Designing a minibinder for a bacterial helix-turn-helix transcriptional regulator

An arginine in a loop of this bacterial helix-turn-helix transcriptional regulator sits among the acidic and nonpolar side chains of a 72-residue helical minibinder. Every structure and binding effect described here is predicted by computer, not measured.

Target sequence: MASHIQPDKRESDPVCQVFHRAIEIIGRRWTGAIIFALMKRPRRFCEFREAVPDLSDRLLTERLKELEECGILVREVSATRPIQVLYRLTPKGEALDPIFCALGDWARSFDANDAPAAAEAPSLS

Starting binder: SEEELKELRKEARKMVKLMKRFAKKLDGSLKKQAKKYIKELEKAIKDPEFSEKILDFYAFQMFIVYLGYVRN

A model of the two together, with the target as the first chain:
């Protein structure tokens, strides 16, 4: 038996706490859209409007603060004038890019899975 | 509270309108998925058990559909 593998522990904890936490962070409304907008480029606060036009300034402020606190983005203040505040993904935040790509691919795969199996069943007649 | 639930439902109804506008841009399976989530959210808004987590769930599902639409 792989004695340092604890089958009962794995079966009694089917959802890893770290995985559950990660899903809750990116699963709040607007959070994914904000992160996605930053994947295209760093942005000033007012520049989120073009990417997420229906998001209120109040909620945007709250989401940006939450994302900064959990290390997904940083708030950079320019060293020179005019003073600008720029929001940018950290390496932790950038690491979400392949996850977002996979989610998009997953959504599209239903078309591929639902497509007629023409290669498999042309002889059904 | 009743006040918080009332405000949450108001936000959710605004979200439904946005989702419907976005769904008009879709076709195929993505449109079918979006219409399903919109219909489910409309039903959920009326449920006494409606909550912020339920709204978050449907908003996230629609974000996933959006990711499929923008073609990574």
């Amino acid at each position: 038996m792989a004695s340092h593998i604890q089958p009962d522990k794995r079966e009694s904890d089917p959802v890893c706490q770290v995985f559950h936490r990660a899903i809750e962070i990116i699963g709040r409304r607007w959070t994914g859209a904000i992160i996605f907008a930053l994947m295209k480029r760093p942005r000033r606060f007012c520049e989120f409007r073009e990417a997420v036009p229906d998001l209120s300034d109040r909620l945007l402020t709250e989401r940006l603060k939450e994302l900064e606190e959990c290390g997904i983005l940083v708030r950079e203040v320019s060293a020179t004038r005019p003073i600008q505040v720029l929001y940018r993904l950290t390496p932790k935040g950038e690491a979400l890019d392949p996850i977002f790509c996979a989610l998009g691919d997953w959504a599209r795969s239903f078309d591929a899975n639902d497509a007629p199996a023409a290669a498999e069943a042309p002889s059904l007649s | 509270s009743e006040e918080e639930l009332k405000e949450l439902r108001k936000e959710a109804r605004k979200m439904v309108k946005l989702m419907k506008r976005f769904a008009k841009k879709l076709d195929g399976s993505l449109k079918k998925q979006a219409k399903k989530y919109i219909k489910e959210l409309e039903k959920a808004i009326k449920d006494p058990e409606f909550s912020e987590k339920i709204l978050d769930f449907y908003a996230f599902q629609m974000f996933i559909v959006y990711l499929g639409y923008v073609r990574n």

The arginine is the target's R29. Beside it, target helices present a largely nonpolar surface, including I26, F36, F100 and L103, which faces the binder's third helix. Each step makes substitutions in the current lead, the best binder so far. Substituted residues always belong to the binder, and the partners they touch belong to the target.

Step 1. Q: Imagine the starting binder with L67P, G68A, R71Y and N72Q. L67 rests against target F36, F100 and L103, N72 meets C101, and G68 and R71 only graze the target. How would affinity compare? A: It is predicted to be much lower, with no reliable bound structure. Proline inside the third helix is a plausible culprit because it breaks backbone hydrogen bonding, though the other substitutions may contribute.

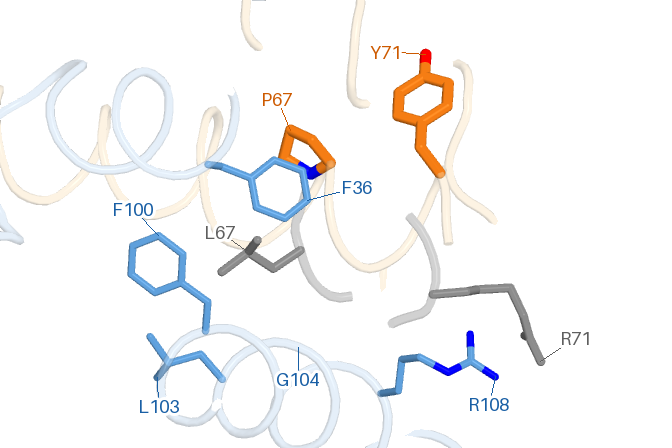
R71Y and L67P are shown near target F36, F100 and R108, with old side chains gray, new ones orange and target residues blue. The close-ups each come from a single predicted structure, whose polar contacts are dashed; the description keeps to bonds found in a majority of the models.

Step 2. Q: L55 lies against target R29, and F60 covers I26 and G27. Does the L55F, F60H variant retain less affinity than the current lead? A: Yes, far less is predicted, and its placement becomes uncertain. Histidine may be too polar for the patch under F60, or the larger ring at 55 may crowd the arginine.

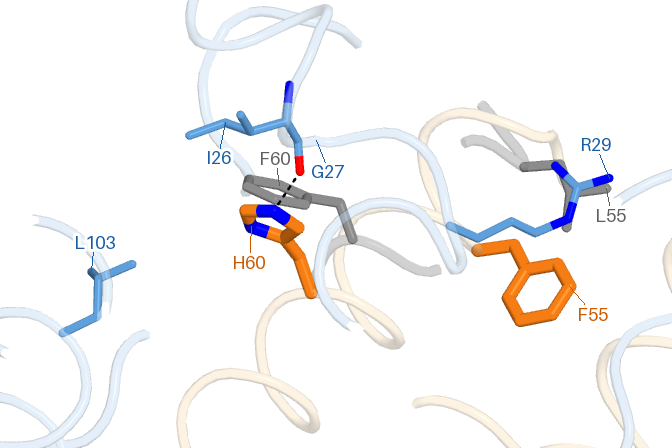
F60H and L55F appear with target I26, G27 and R29.

Step 3. Q: E52 and D56 form salt bridges to target R29, with E52 also pairing with R28, while F63 and L67 share the surface around F36 and F100. Do E52Y, D56T, F63M and L67W make a better binder? A: No, a much worse one by prediction, with no dependable complex. Removing both charges while reshaping the nonpolar contact probably disturbs both parts of the site.

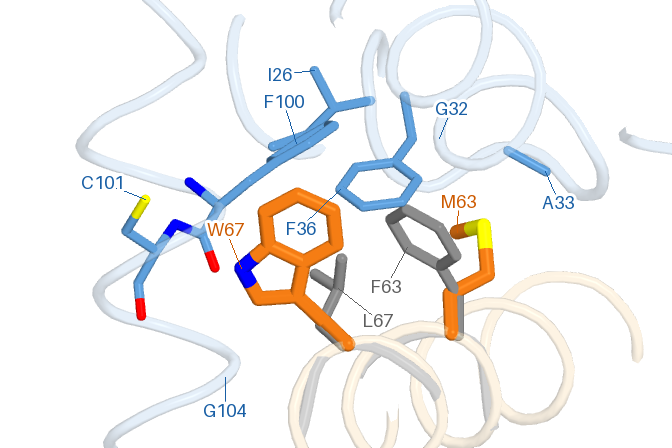
F63M and L67W are drawn beside target G32, A33, F36 and F100.

Step 4. Q: Assume F63G and R71E are introduced, where F63 lies over target G32, A33, F36 and F100 and R71 brushes R108. Is binding predicted to drop? A: Yes, steeply, and the binder finds no convincing position. Glycine removes a central ring and tends to loosen helices, which could outweigh any attraction between the new glutamate and R108.

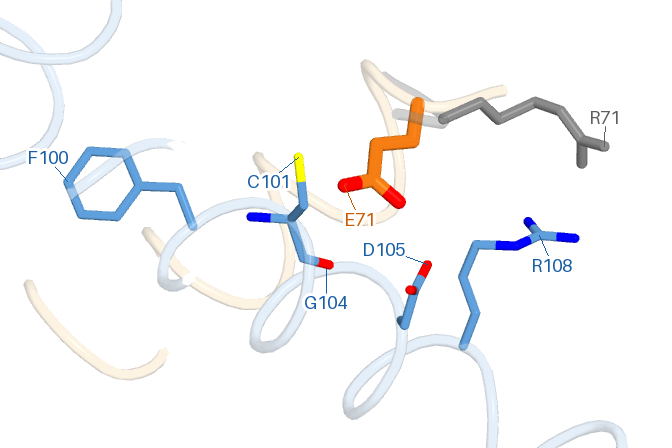
R71E is shown with target F100, C101 and R108.

Step 5. Q: E11 leans on target R29 and forms a salt bridge with it, while R71 hardly reaches R108. How would a version with E11Q and R71K compare? A: Its predicted affinity is much lower, and its binding arrangement is unresolved. Lysine preserves the charge at a marginal contact, so suspicion falls on glutamine, which keeps the shape of E11 without its charge.

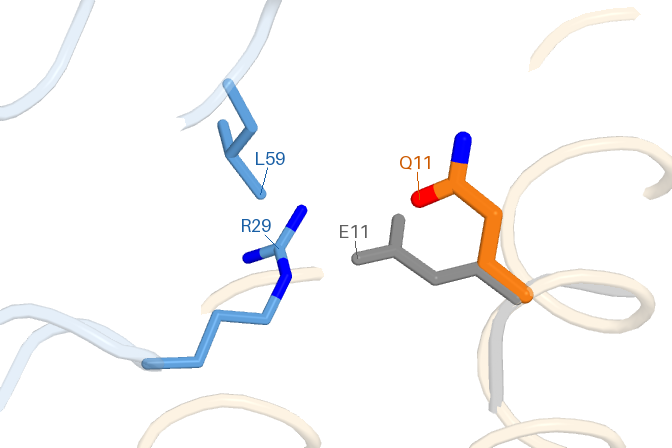
E11Q appears beside target R29 and L59.

Step 6. Q: L18 touches target W30 and D54, and L67 touches F36, F100 and L103. Does the L18V, L67F variant retain less affinity? A: Yes, the computed loss is large, leaving no trustworthy complex. Both replacements are nonpolar, so shape may be at fault: valine has less reach, and phenylalanine needs more room.

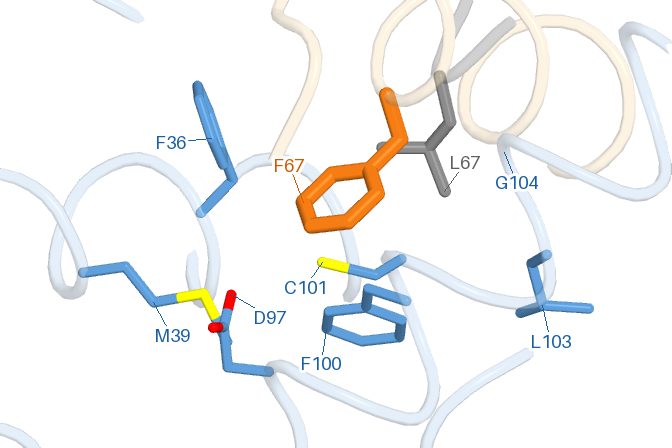
L67F is drawn among target F36, F100 and L103.

Step 7. Q: Y66 rests on target F36, and R71 skims R108. Do Y66F and R71Y make a better binder? A: Yes, in the prediction they do, and the variant becomes the current lead. F66 stays on F36, while Y71 lies against F36, D97, F100 and C101 and hydrogen bonds to D97. Binder L67 loses its F36 contact. Tyrosine likely suits a nonpolar patch with an acidic edge, although Y66F may share the credit. R71Y also appears in step 1, where its companions presumably mask any benefit.

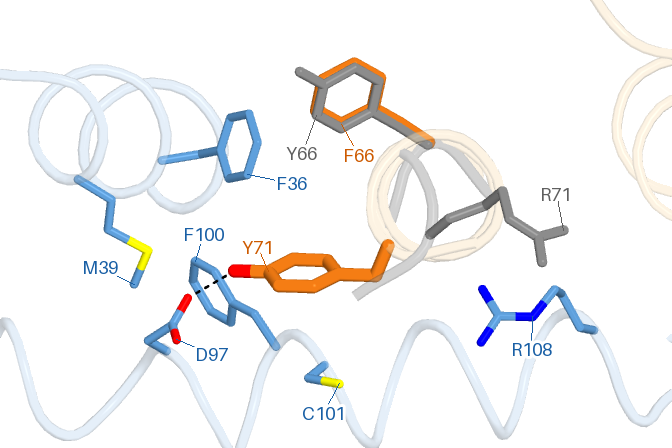
R71Y and Y66F are shown with target F36, D97, F100 and C101.

Step 8. Q: Assume E52Y, V65A, L67A and V70I are introduced. E52 pairs with target R28 and R29, V65 grazes A107, L67 meets F100 and L103, and V70 meets F36. Is binding predicted to drop? A: Yes, sharply, with no credible docking. Lost salt bridges and a gap left by alanine at 67 are both reasonable explanations.

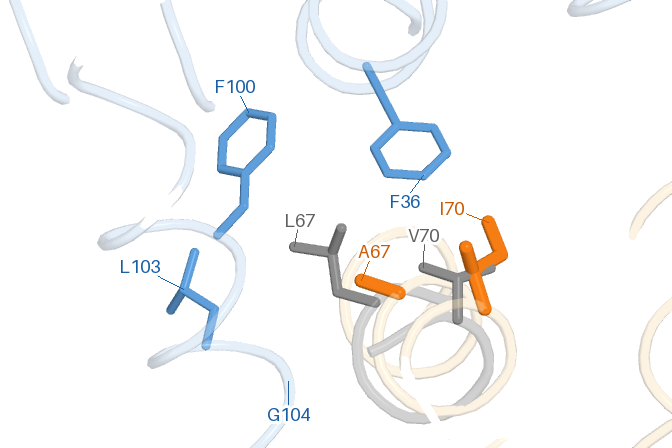
L67A and V70I appear near target F36, F100 and L103.

Step 9. Q: Imagine L18E and I64L, replacing side chains that touch target W30 and D54, and W106, respectively. How would affinity compare? A: It is expected to be far lower, and the complex is poorly defined. Glutamate at 18 would put a negative charge beside the acidic D54, and the altered branching at 64 may add to the cost.

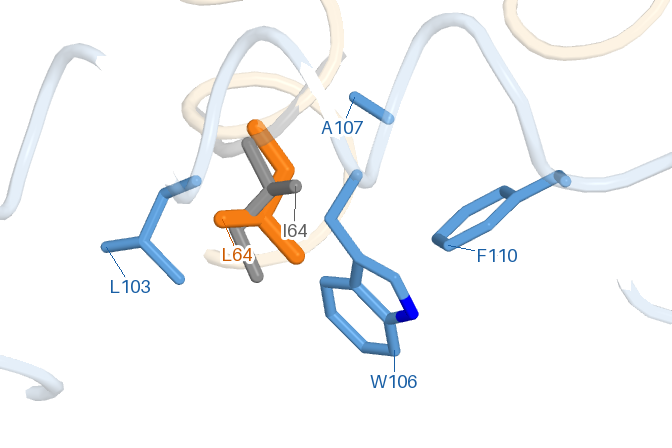
I64L is drawn with target L103, W106 and A107.

Step 10. Q: Q33 hydrogen bonds to the backbone of target A107 and touches F110, Y58 has no lasting contact, the G68 backbone bonds to R108, and Y71 bonds to D97. Does a variant with Q33M, Y58F, G68W and Y71L retain less affinity? A: Yes, much less is predicted, without a reliable bound structure. The side-chain hydrogen bonds at 33 and 71 cannot survive, and tryptophan probably crowds the target helix at 68.

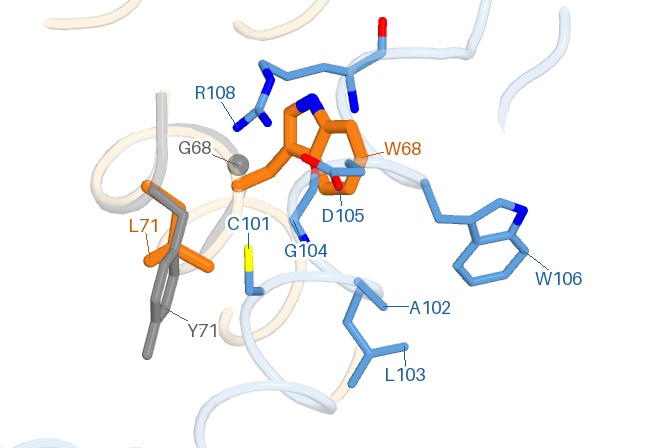
Y71L and G68W are shown beside target C101, G104 and R108.

Step 11. Q: E11 pairs with target R29, while K53 makes no persistent contact. Do E11M and K53G make a better binder? A: No, the model makes it far worse and cannot place it securely. As in step 5, position 11 loses its charge, though glycine might also weaken the third helix.

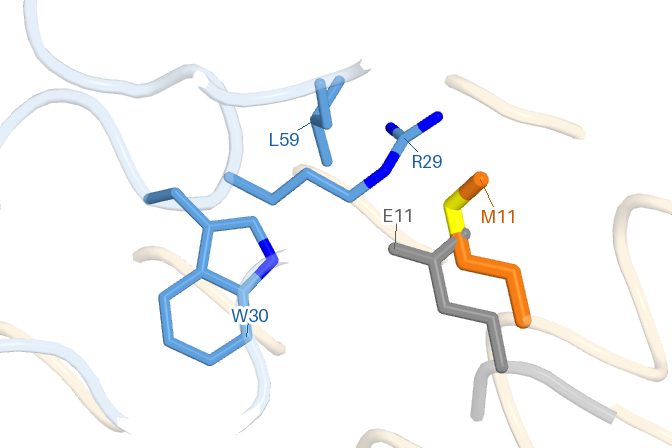
E11M appears with target R29, W30 and L59.

Step 12. Q: Assume R21K, K25E, I54E and A59S are introduced. R21 forms a salt bridge with target D54, K25 has no regular partner, I54 brushes L124, and A59 lies against R29. Is binding predicted to drop? A: No, it is predicted to rise, and this variant takes over as the current lead. S59 remains against R29, the other new side chains make no lasting contact, and binder Q33 stops touching F110. The contacts do not explain the gain. A more negative binder might suit the target's arginines.

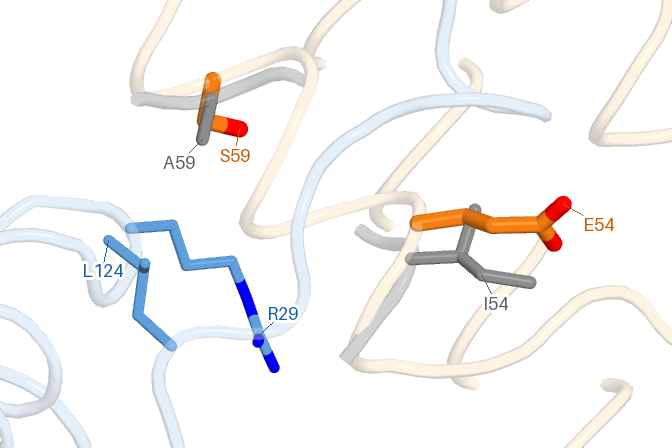
A59S and I54E are drawn with target R29 and L124.

Step 13. Q: Imagine L55N and F60Y, where L55 flanks target R29 and F60 covers I26 and G27. How would affinity compare? A: It is computed to be much lower, with no settled binding position. Both substitutions add polar groups at nonpolar contacts, where shedding water may go unrewarded.

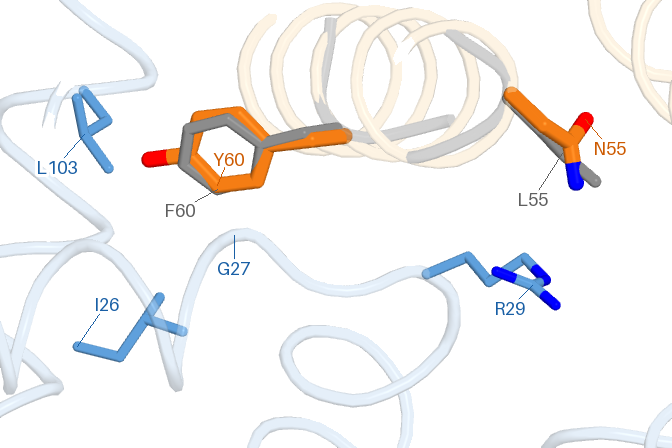
F60Y and L55N appear near target I26, G27 and R29.

Step 14. Q: Binder L30 touches target A107 and R108, and F63 sits over G32, A33, F36 and F100. Does the L30K, F63Y variant retain less affinity? A: Yes, far less by prediction, and its docking is uncertain. Lysine could repel R108, and the added hydroxyl at 63 may lack room against the target helix.

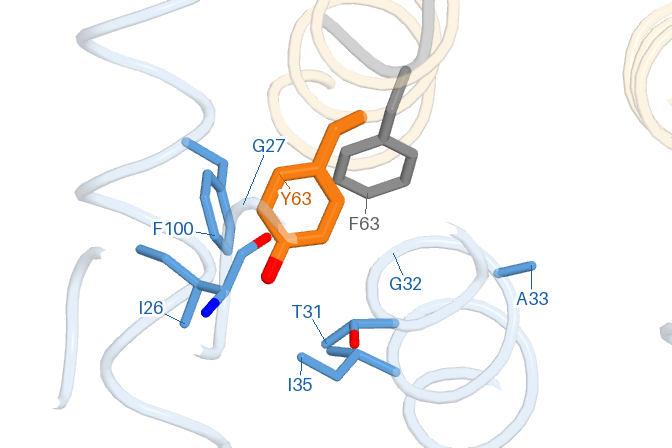
F63Y is shown among target G32, A33 and F100.

Step 15. Q: Does L30K, at the contact with target A107 and R108, make a better binder together with F60L, at the contact with I26 and G27? A: No, a much worse one is predicted, lacking a dependable complex. The lysine shared with step 14 may be responsible, but leucine also gives up the flat ring at 60.

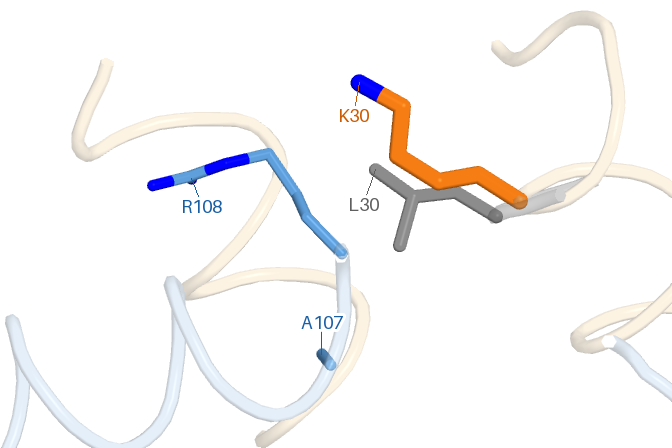
L30K is drawn beside target A107 and R108.

Step 16. Q: Assume L67M and V70A are introduced, where L67 meets target F100 and L103 and V70 meets F36. Is binding predicted to drop? A: Yes, it is, though less severely than in the other losses so far. M67 keeps those partners and adds F36, which A70 still touches. Flexible methionine and smaller alanine may fit less snugly, so an extra contact need not help.

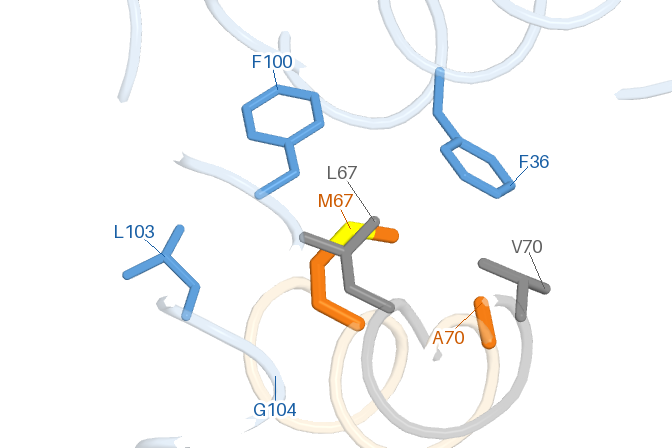
L67M and V70A appear with target F36, F100 and L103.

Step 17. Q: Imagine S59V and F60T, with S59 against target R29 and F60 over I26 and G27. How would affinity compare? A: It is predicted to be far lower. V59 still touches R29, while T60 trades the ring's packing for a hydrogen bond to the G27 backbone. That bond probably cannot repay the lost coverage, and both new residues favor helices only weakly.

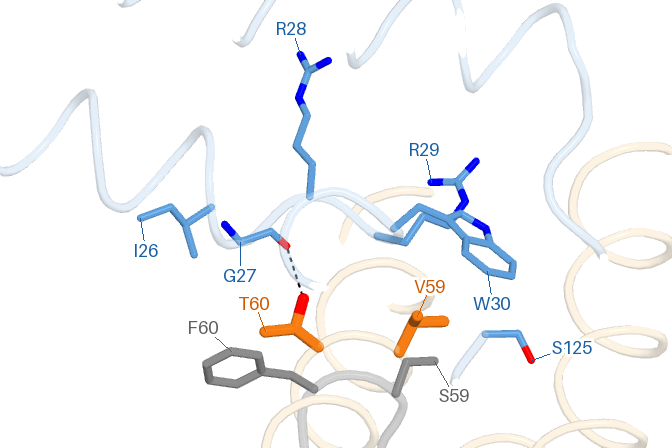
F60T and S59V are shown near target I26, G27 and R29.

Step 18. Q: L8 only grazes target R29, and E40 only grazes A118. Does the L8Y, E40D variant retain less affinity? A: No, it is predicted to hold more, and it becomes the current lead. Y8 still just brushes R29, and D40 has no stable partner. These contacts leave the improvement unexplained.

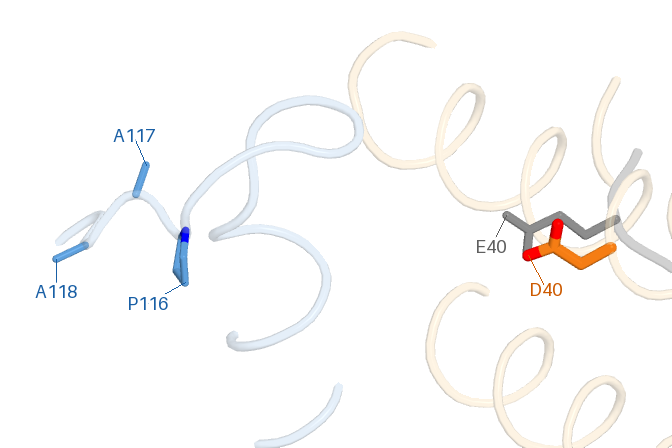
E40D is drawn with target P116, A117 and A118.

Step 19. Q: E11 pairs with target R29, while Y71 lies against F36, F100 and C101 and bonds to D97. Do E11L and Y71H make a better binder? A: No, the prediction is far worse, with no convincing bound arrangement. Leucine cannot form the salt bridge, and histidine may be too short to reach D97.

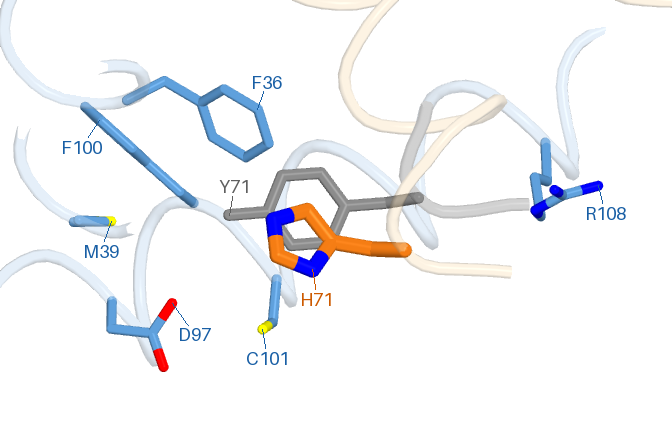
Y71H appears among target F36, D97, F100 and C101.

The best design overall comes from step 18 and carries L8Y, R21K, K25E, E40D, I54E, A59S, Y66F and R71Y. It is predicted to bind far better than the starting binder, with a confidently modelled interface.

Final binder: SEEELKEYRKEARKMVKLMKKFAKELDGSLKKQAKKYIKDLEKAIKDPEFSEKELDFYSFQMFIVFLGYVYN

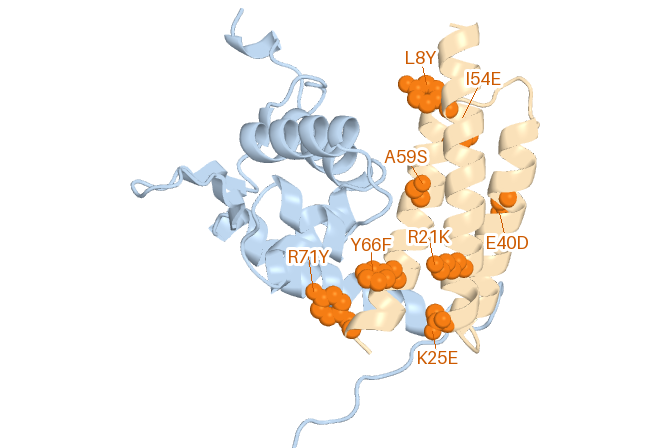
The whole final complex shows the target in pale blue and the binder in pale orange, with side chains that differ from the start as orange spheres.

What does this target want? Every step combines substitutions, so individual preferences are inferences. Around target R29, the predictions favor acidic side chains at binder positions 11, 52 and 56, with leucine at 55 and a small residue at 59. They favor leucine at 18 against target W30, leucine at 30 against A107 and R108, and glutamine at 33 to bond with the A107 backbone.

Along the binder's third helix, they favor phenylalanine at 60 over target I26 and G27 and at 63 over G32, A33 and F100. I64, F66, L67 and V70 complete the nonpolar face, G68 allows a close approach, and tyrosine at 71 joins packing to a hydrogen bond with target D97. The predictions argue against neutralizing the acids around R29, replacing the rings at 60 and 63, resizing L67, introducing glycine or proline into this helix, and placing like charges beside target D54 or R108.